Interviewer: The target is a response regulator from Gammaproteobacteria, possibly a single domain of it: MSEHTDILSDAERAALAAVSAPPPARPVVLVVDDNPVNSEALMLYLKSKGIDGMTADGAQEALFKLHWEPRIALMITDLRMQPEDGLYLIHKVREMQEADRAALSIIVVSGDTDVKEAVDVMHLGVVDFLLKPVDLAKLLELVKRELKLA

The starting design is a 71-residue minibinder: MSNKEILELMIEMLEKEMKRQIKLFKEKLKKAGIDDKELEEKFKKIMENIFERNKKEILELIEEEEKKERQ

The predicted pose of the binder on its target:
Amino acid sequence: MSEHTDILSDAERAALAAVSAPPPARPVVLVVDDNPVNSEALMLYLKSKGIDGMTADGAQEALFKLHWEPRIALMITDLRMQPEDGLYLIHKVREMQEADRAALSIIVVSGDTDVKEAVDVMHLGVVDFLLKPVDLAKLLELVKRELKLA
Amino acid sequence: MSNKEILELMIEMLEKEMKRQIKLFKEKLKKAGIDDKELEEKFKKIMENIFERNKKEILELIEEEEKKERQ
Repeated sequence: MSEHTDILSDAERAALAAVSAPPPARPVVLVVDDNPVNSEALMLYLKSKGIDGMTADGAQEALFKLHWEPRIALMITDLRMQPEDGLYLIHKVREMQEADRAALSIIVVSGDTDVKEAVDVMHLGVVDFLLKPVDLAKLLELVKRELKLA
Repeated sequence: MSNKEILELMIEMLEKEMKRQIKLFKEKLKKAGIDDKELEEKFKKIMENIFERNKKEILELIEEEEKKERQ
């Protein structure tokens, strides 16, 4: 009658591999603010909207996490931070040796606008420069667009 | 500090920032020699609307945190 052996097509093999493969790494947003309440609250908001987030309390912790967490695909940073400010942080990111790190998408948030600072920030190729108070719904839209999420 | 307490502090900080921005805008207009009360009021309204939308979002999150604690 039938002596068929089960031979998987290329499409069937691809489907089985896709089911067996680990899911793709989800992008993470790094929130940088020297006030931990600000960064943690924004991280909680993003997580409630289905976006993975982590925090840093300043430039040095942010650079450390960028070095060790390849899933970070977007950074949101305050400009006014101590001891190093957001401009210092952005410069250091753009100087990183890994091309994908140096090209990191960055959104800057500031409560005080200096024309020179705004020009300097824009020359470093940031995605957007937002004035405080930030509309959280608008920020979420920008984040989703940058992470290519629906 | 609990997630609820963090979110409550966020509302307080957002309100302080709104008030700071309204005050700063008034000072910038005064330094520029601009006396336009309609512009001041329009800016104030925009800032207040942003704060109220943000506050509503955060209050919803606080409510979700309270439900988690009950369960």

Where do they meet?

Designer: The binder's first helix lies along the target's N35 to L44 and reaches its loops at G111 and K132–P133. The second covers the target's Y45, S48, K49 and P133 to L136. Nothing here comes from an assay: all structures and binding effects are model predictions. Each mutant is compared with the parent, the best design so far.

Interviewer: Take I58P/L61V. The binder's I58 rests on the target's L136, and L61 on its Y45 and S48. Is the predicted binding stronger or weaker?

Designer: Far weaker, with no reliable pose. Proline probably disrupts the second helix, and valine shortens the reach to the target, though their effects can't be separated.

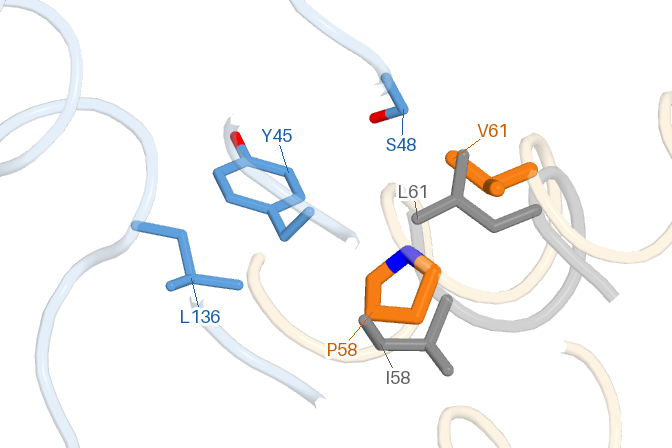
I58P/L61V near the target's Y45, S48 and L136, with old side chains gray, new ones orange and target residues blue. Only one of the repeated predictions is pictured each time, with dashes for its possible hydrogen bonds; the text goes by what most predictions agree on, which may be fewer bonds.

Interviewer: In L9I/I58K, the old leucine touches the target's V37 and the old isoleucine its L136. Does the modelled binder attach better?

Designer: No, much less well, and its placement is uncertain. L9I is chemically mild, so I suspect the lysine, which brings charge to a hydrophobic contact.

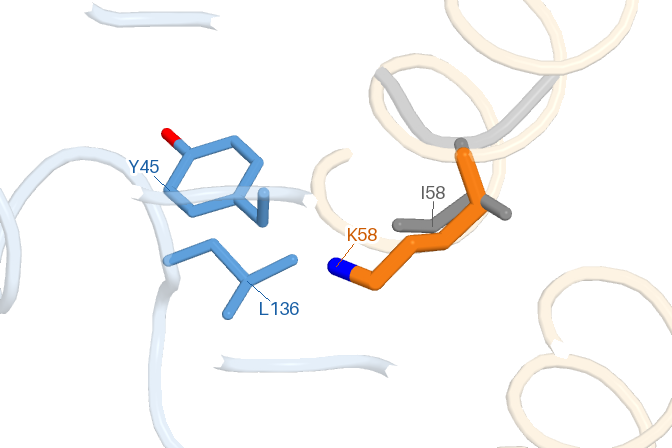
I58K laid onto the parent's pose, beside the target's Y45 and L136.

Interviewer: Now E17D/R20G. E17 lies against the target's K132 and P133, and R20 hydrogen-bonds to its G111 backbone. Which word fits the prediction, stronger or weaker?

Designer: Stronger, so this becomes the parent. D17 keeps both partners, while G20 has no lasting contact. The binder's Q21 gains a hydrogen bond to the target's K132 backbone, and M13 leaves the target's V37. The shorter side chains may let the helix settle closer to the loop.

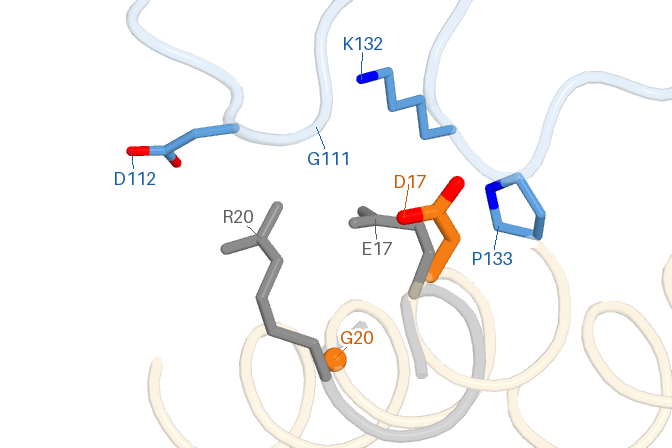
E17D/R20G with the target's G111, D112, K132 and P133.

Interviewer: Q21R/I50K replaces the glutamine bonded to the target's G111 and K132 backbones, and the isoleucine on its P133 and D135. Is it predicted to bind more strongly?

Designer: No, it appears far weaker, and no dependable arrangement emerges. Two long, positive side chains may crowd this loop or be repelled by the target's K132.

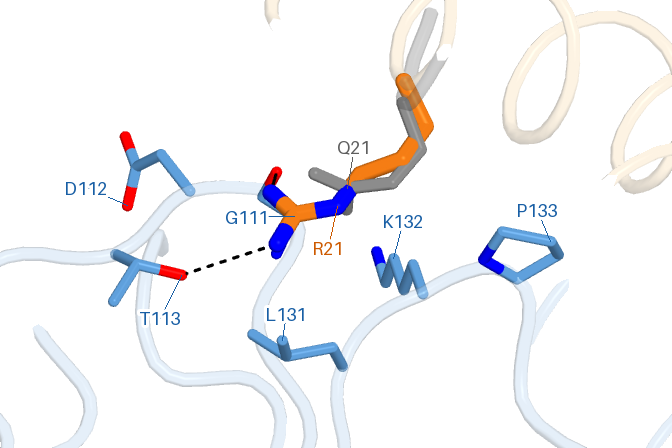
Q21R among the target's G111 to T113 and L131 to P133.

Interviewer: What about M13A/L61T? M13 touches the target's N38, and L61 its Y45 and S48. Is it expected to be stronger or weaker than the parent?

Designer: Weaker. A13 only grazes the target's N38. T61 hydrogen-bonds to the target's S48 but leaves Y45, which the binder's E57 now hydrogen-bonds to and I58 touches. D17 loses its contacts, and Q21 its bond to the target's K132. The new polar contacts apparently don't repay the lost packing.

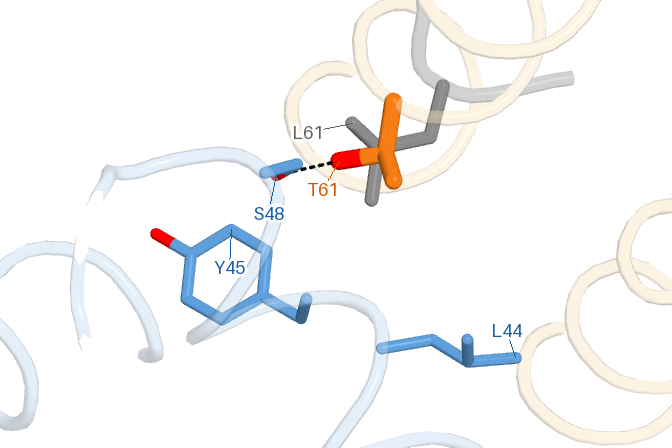
L61T facing the target's L44, Y45 and S48.

Interviewer: In K28I/I50V, the lysine forms a salt bridge with the target's D112, and the isoleucine sits on its P133 and D135. Is attachment predicted to improve?

Designer: No, it is about as before, and the parent stays. V50 keeps both contacts, while I28 makes no persistent one. That suggests the salt bridge is dispensable here.

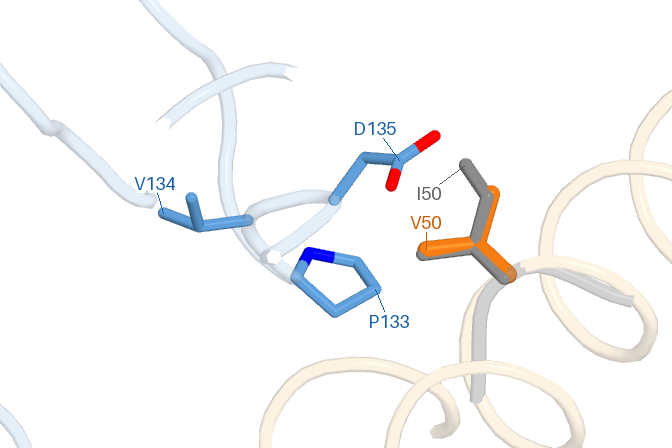
I50V beside the target's P133, V134 and D135.

Interviewer: Consider N54W/E57L. N54 touches the target's L136 and hydrogen-bonds to the backbone of V134 and L136. E57 touches the target's Y45 and pairs with its K49. Which is the computed verdict, stronger or weaker?

Designer: Much weaker, without a trustworthy pose. Asparagine's small amide can both donate and accept backbone hydrogen bonds, which bulky tryptophan cannot copy. Leucine also gives up the charge pairing.

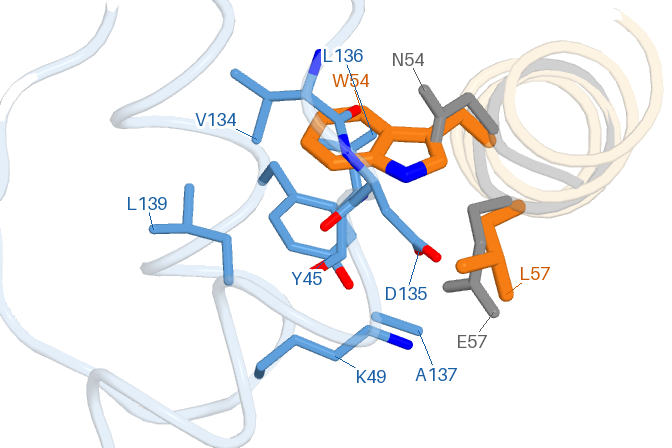
N54W/E57L laid onto the parent's pose, near the target's Y45, K49 and V134 to A137.

Interviewer: M10F/Q21T changes the methionine on the target's A41 and L136, and the glutamine bonded to its G111 and K132 backbones. Is stronger binding predicted?

Designer: Yes, it appears stronger, and both changes carry forward. F10 sits on the target's N38 and A41. T21 keeps the K132 bond, drops G111 and touches the target's L131. The binder's M13 gains the target's N35 and V37, and M18 replaces M47 on its P133. The ring may fill the space beside the target's small A41 better, but either change could be responsible.

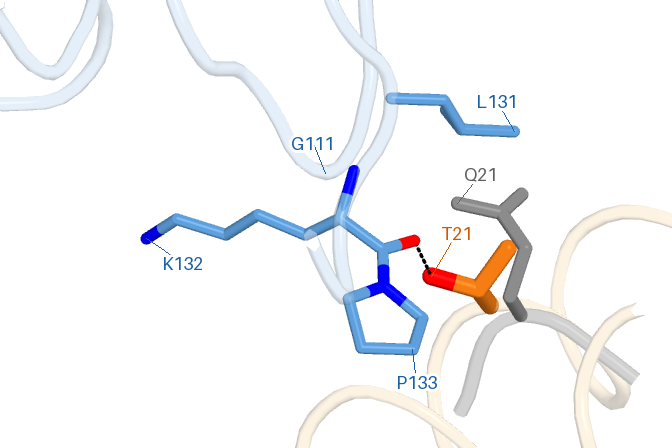
Q21T with the target's G111, L131, K132 and P133.

Interviewer: Then L7M/F10I. L7 touches the target's A41 and L44, and F10 its N38 and A41. Is this predicted to be a stronger or weaker binder?

Designer: Far weaker, and the model can't place it with confidence. Isoleucine branches near the backbone and may fail to reach where methionine and phenylalanine do. L7M could contribute too.

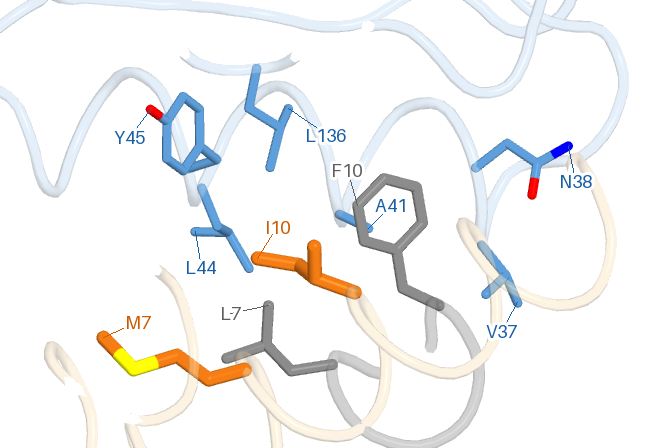
L7M/F10I near the target's N38, A41, L44 and L136.

Interviewer: With F10R/M13L/D17W, the old residues touch the target's N38 and A41, its N35, V37 and N38, and its K132 and P133, respectively. Should it attach better, by the model?

Designer: No, far less well, with no convincing pose. Burying arginine is probably costly, and tryptophan may crowd the loop, but three simultaneous changes obscure the cause.

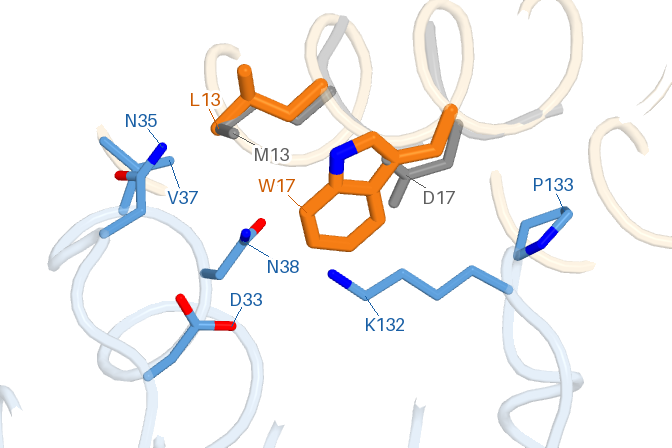
M13L/D17W laid onto the parent's pose, near the target's N35, V37, N38, K132 and P133.

Interviewer: Take D17Q/L24R/L61M. D17 touches the target's K132 and P133, L24 its D112, and L61 its Y45 and S48. Pick the word for the predicted binding: stronger or weaker?

Designer: Stronger, making this the parent. Q17 keeps its partners. R24 stays on the target's D112 and hydrogen-bonds to its G111 backbone. M61 trades the target's S48 for L44 while keeping Y45, and the binder's M47 returns to the target's P133. Arginine plausibly suits the acidic loop and methionine the hydrophobic patch, though neither is tested alone.

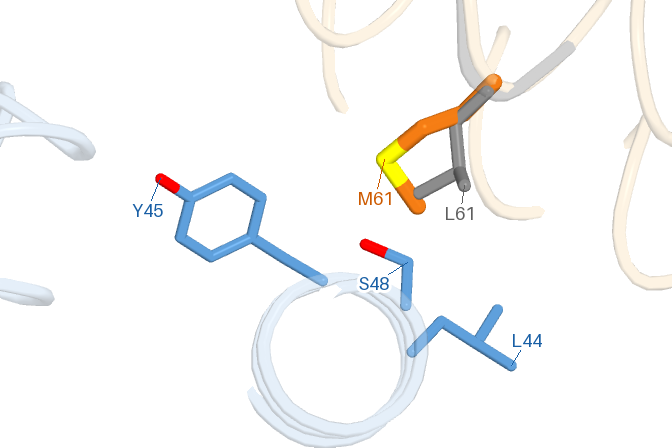
L61M beside the target's L44, Y45 and S48.

Interviewer: In I50T/E57A, the isoleucine touches the target's P133 and D135, and the glutamate its Y45 and K49. Is it predicted to bind more strongly?

Designer: No, it appears comparable and isn't kept. T50 holds only the target's D135, A57 just brushes its Y45, and the binder's M47 leaves P133. The salt bridge to the target's K49 disappears, so it seems inessential too.

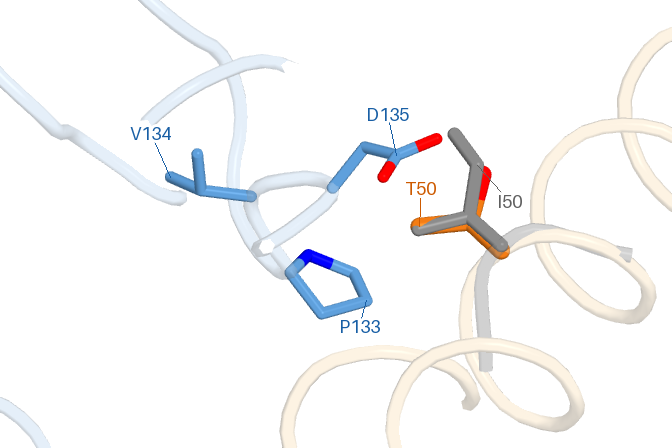
I50T with the target's P133, V134 and D135.

Interviewer: Now L9F/F10L/M47V, whose old residues meet the target's V37, its N38 and A41, and its P133, respectively. Stronger or weaker in the prediction?

Designer: Far weaker. F9 and V47 keep their partners, but L10 retains only the target's A41. The binder's I6 loses the target's E40 and M61 its L44, although L14 gains its P133 and E57 bonds to its Y45. Leucine may underfill the space at position 10, echoing the F10I mutant.

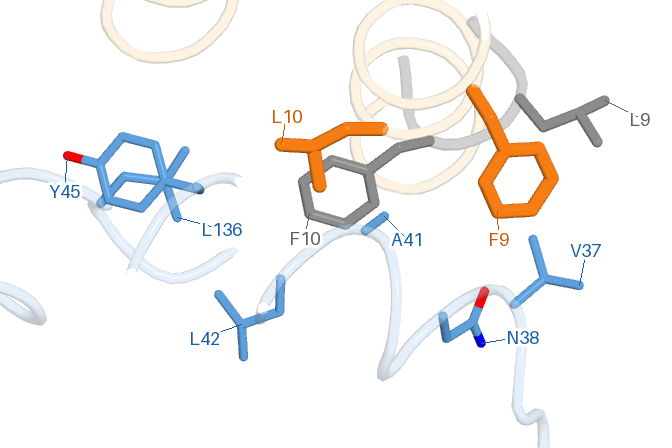
L9F/F10L near the target's V37, N38, A41 and L42.

Interviewer: For L14N/R53L, the leucine hardly reaches the target's P133, and the arginine forms a salt bridge with its D135. Does the modelled binder attach better than before?

Designer: Yes, it attaches better and becomes the parent. N14 settles on the target's P133, and F10 reaches its L42. L53 makes no stable contact, T21 leaves the target's L131, and I50 its P133. A slight reseating may help, but the contacts don't clearly explain the gain.

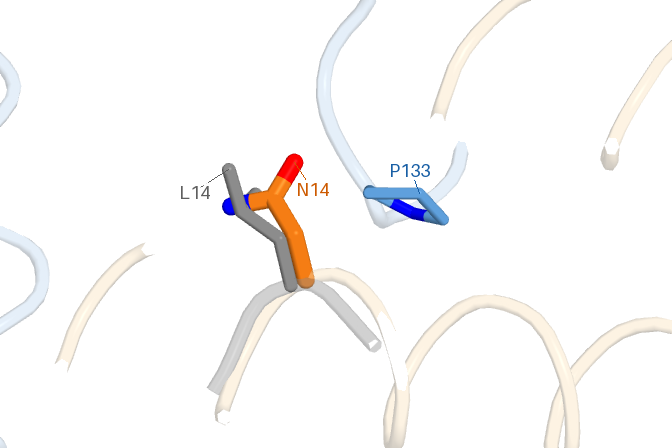
L14N next to the target's P133.

Interviewer: Q17L/I50S/E57K alters the residues on the target's K132 and P133, on its D135, and on its Y45 and K49. Which word is predicted, stronger or weaker?

Designer: Much weaker. L17 keeps its contacts, but S50 scarcely meets the target's D135, and K57 only skims its Y45, L136 and A137. The binder's M13 loses the target's N35 and K28 its bond to T113, while L7 gains its A41. Since alanine is tolerated at 57, repulsion from the target's K49 is likelier than the missing salt bridge, though the other changes may matter.

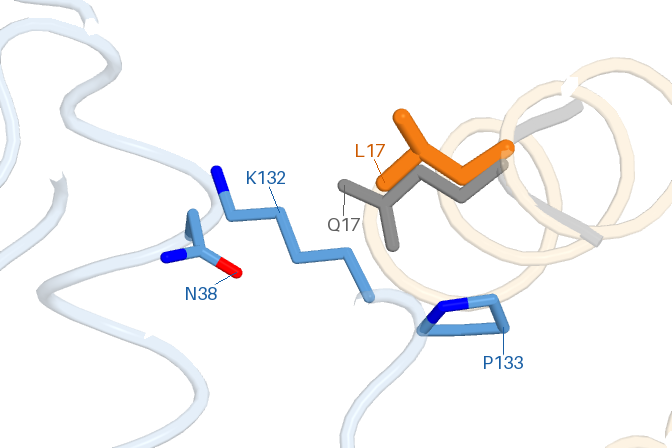
Q17L near the target's N38, K132 and P133.

Interviewer: In Q17Y/N54H/M61A, Q17 touches the target's K132 and P133, N54 bonds to its V134 and L136 backbone, and M61 covers its L44 and Y45. Is stronger binding expected?

Designer: No, it appears far weaker. Y17 hydrogen-bonds to the target's N38 but leaves P133. H54 still touches the target's L136 but bonds only to V134, and A61 makes only faint contact. The binder's F10 and M13 lose partners, while I6, L7 and I50 gain some. The lost backbone bond and thinner hydrophobic cover probably both cost.

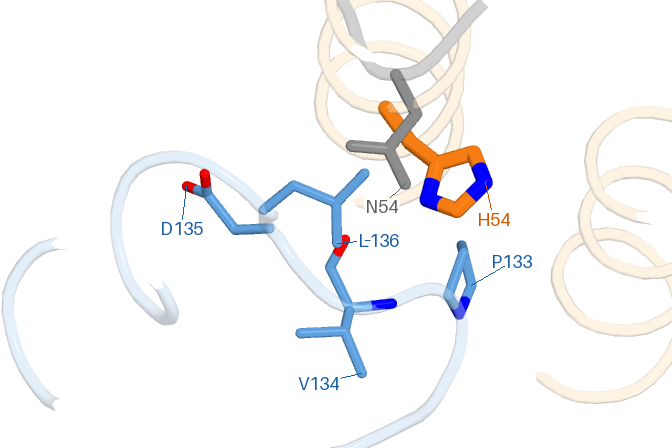
N54H against the target's P133 to L136.

Interviewer: Take N54P/E57D. N54 bonds to the target's V134 and L136 backbone, and E57 touches its Y45 and pairs with K49. Is predicted binding stronger or weaker than the parent's?

Designer: Far weaker. P54 touches the target's L136 but makes neither hydrogen bond, and D57 keeps the salt bridge but leaves Y45. The binder's M13 loses the target's N38, while L7 and M61 gain its A41 and S48. Proline is the likely cause, as it lacks the side-chain amide and strains helices.

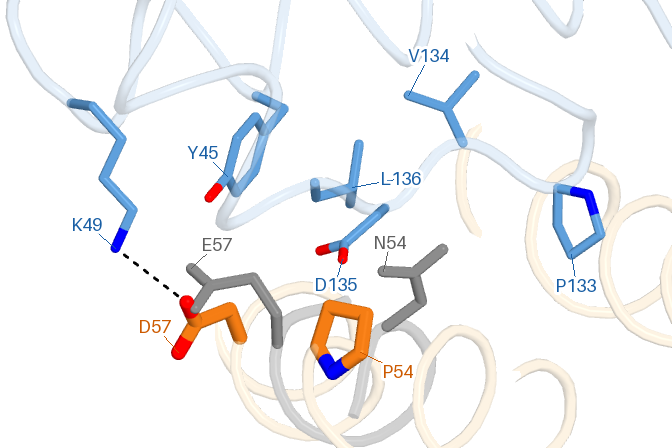
N54P/E57D with the target's Y45, K49 and V134 to L136.

Interviewer: Which design is best overall?

Designer: The one carrying M10F/L14N/E17Q/R20G/Q21T/L24R/R53L/L61M, predicted to bind far better than the start, with a confidently modelled interface: MSNKEILELFIEMNEKQMKGTIKRFKEKLKKAGIDDKELEEKFKKIMENIFELNKKEILEMIEEEEKKERQ

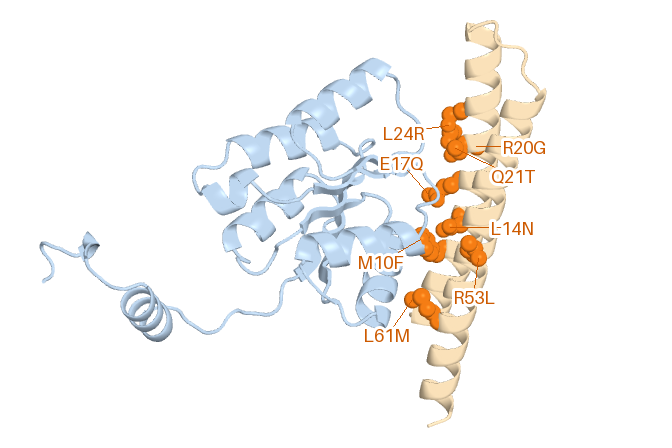
The final complex, with the target pale blue, the binder pale orange and side chains that differ from the start as orange spheres.

Interviewer: What does this target want from a binder?

Designer: The changes come in groups, so each preference is an inference. The predictions favor hydrophobic cover: phenylalanine at binder position 10 against the target's N38, A41, L42 and L136, methionine at 13 by its V37, isoleucine at 58 on its L136, and methionine or leucine at 61 on its Y45.

Along the target's loops, they favor asparagine at 54 for the V134 and L136 backbone, modest polar residues at 14, 17 and 21 around K132 and P133, and arginine at 24 by G111 and D112. Position 50 accepts isoleucine, valine or threonine, and the salt bridges from 28, 53 and 57 each look expendable.

They disfavor proline in the second helix, replacing N54, short side chains at 13 or 61, aromatic bulk at 17, positive charge at 10, 21, 50, 57 or 58, and trading the ring at 10 for leucine or isoleucine.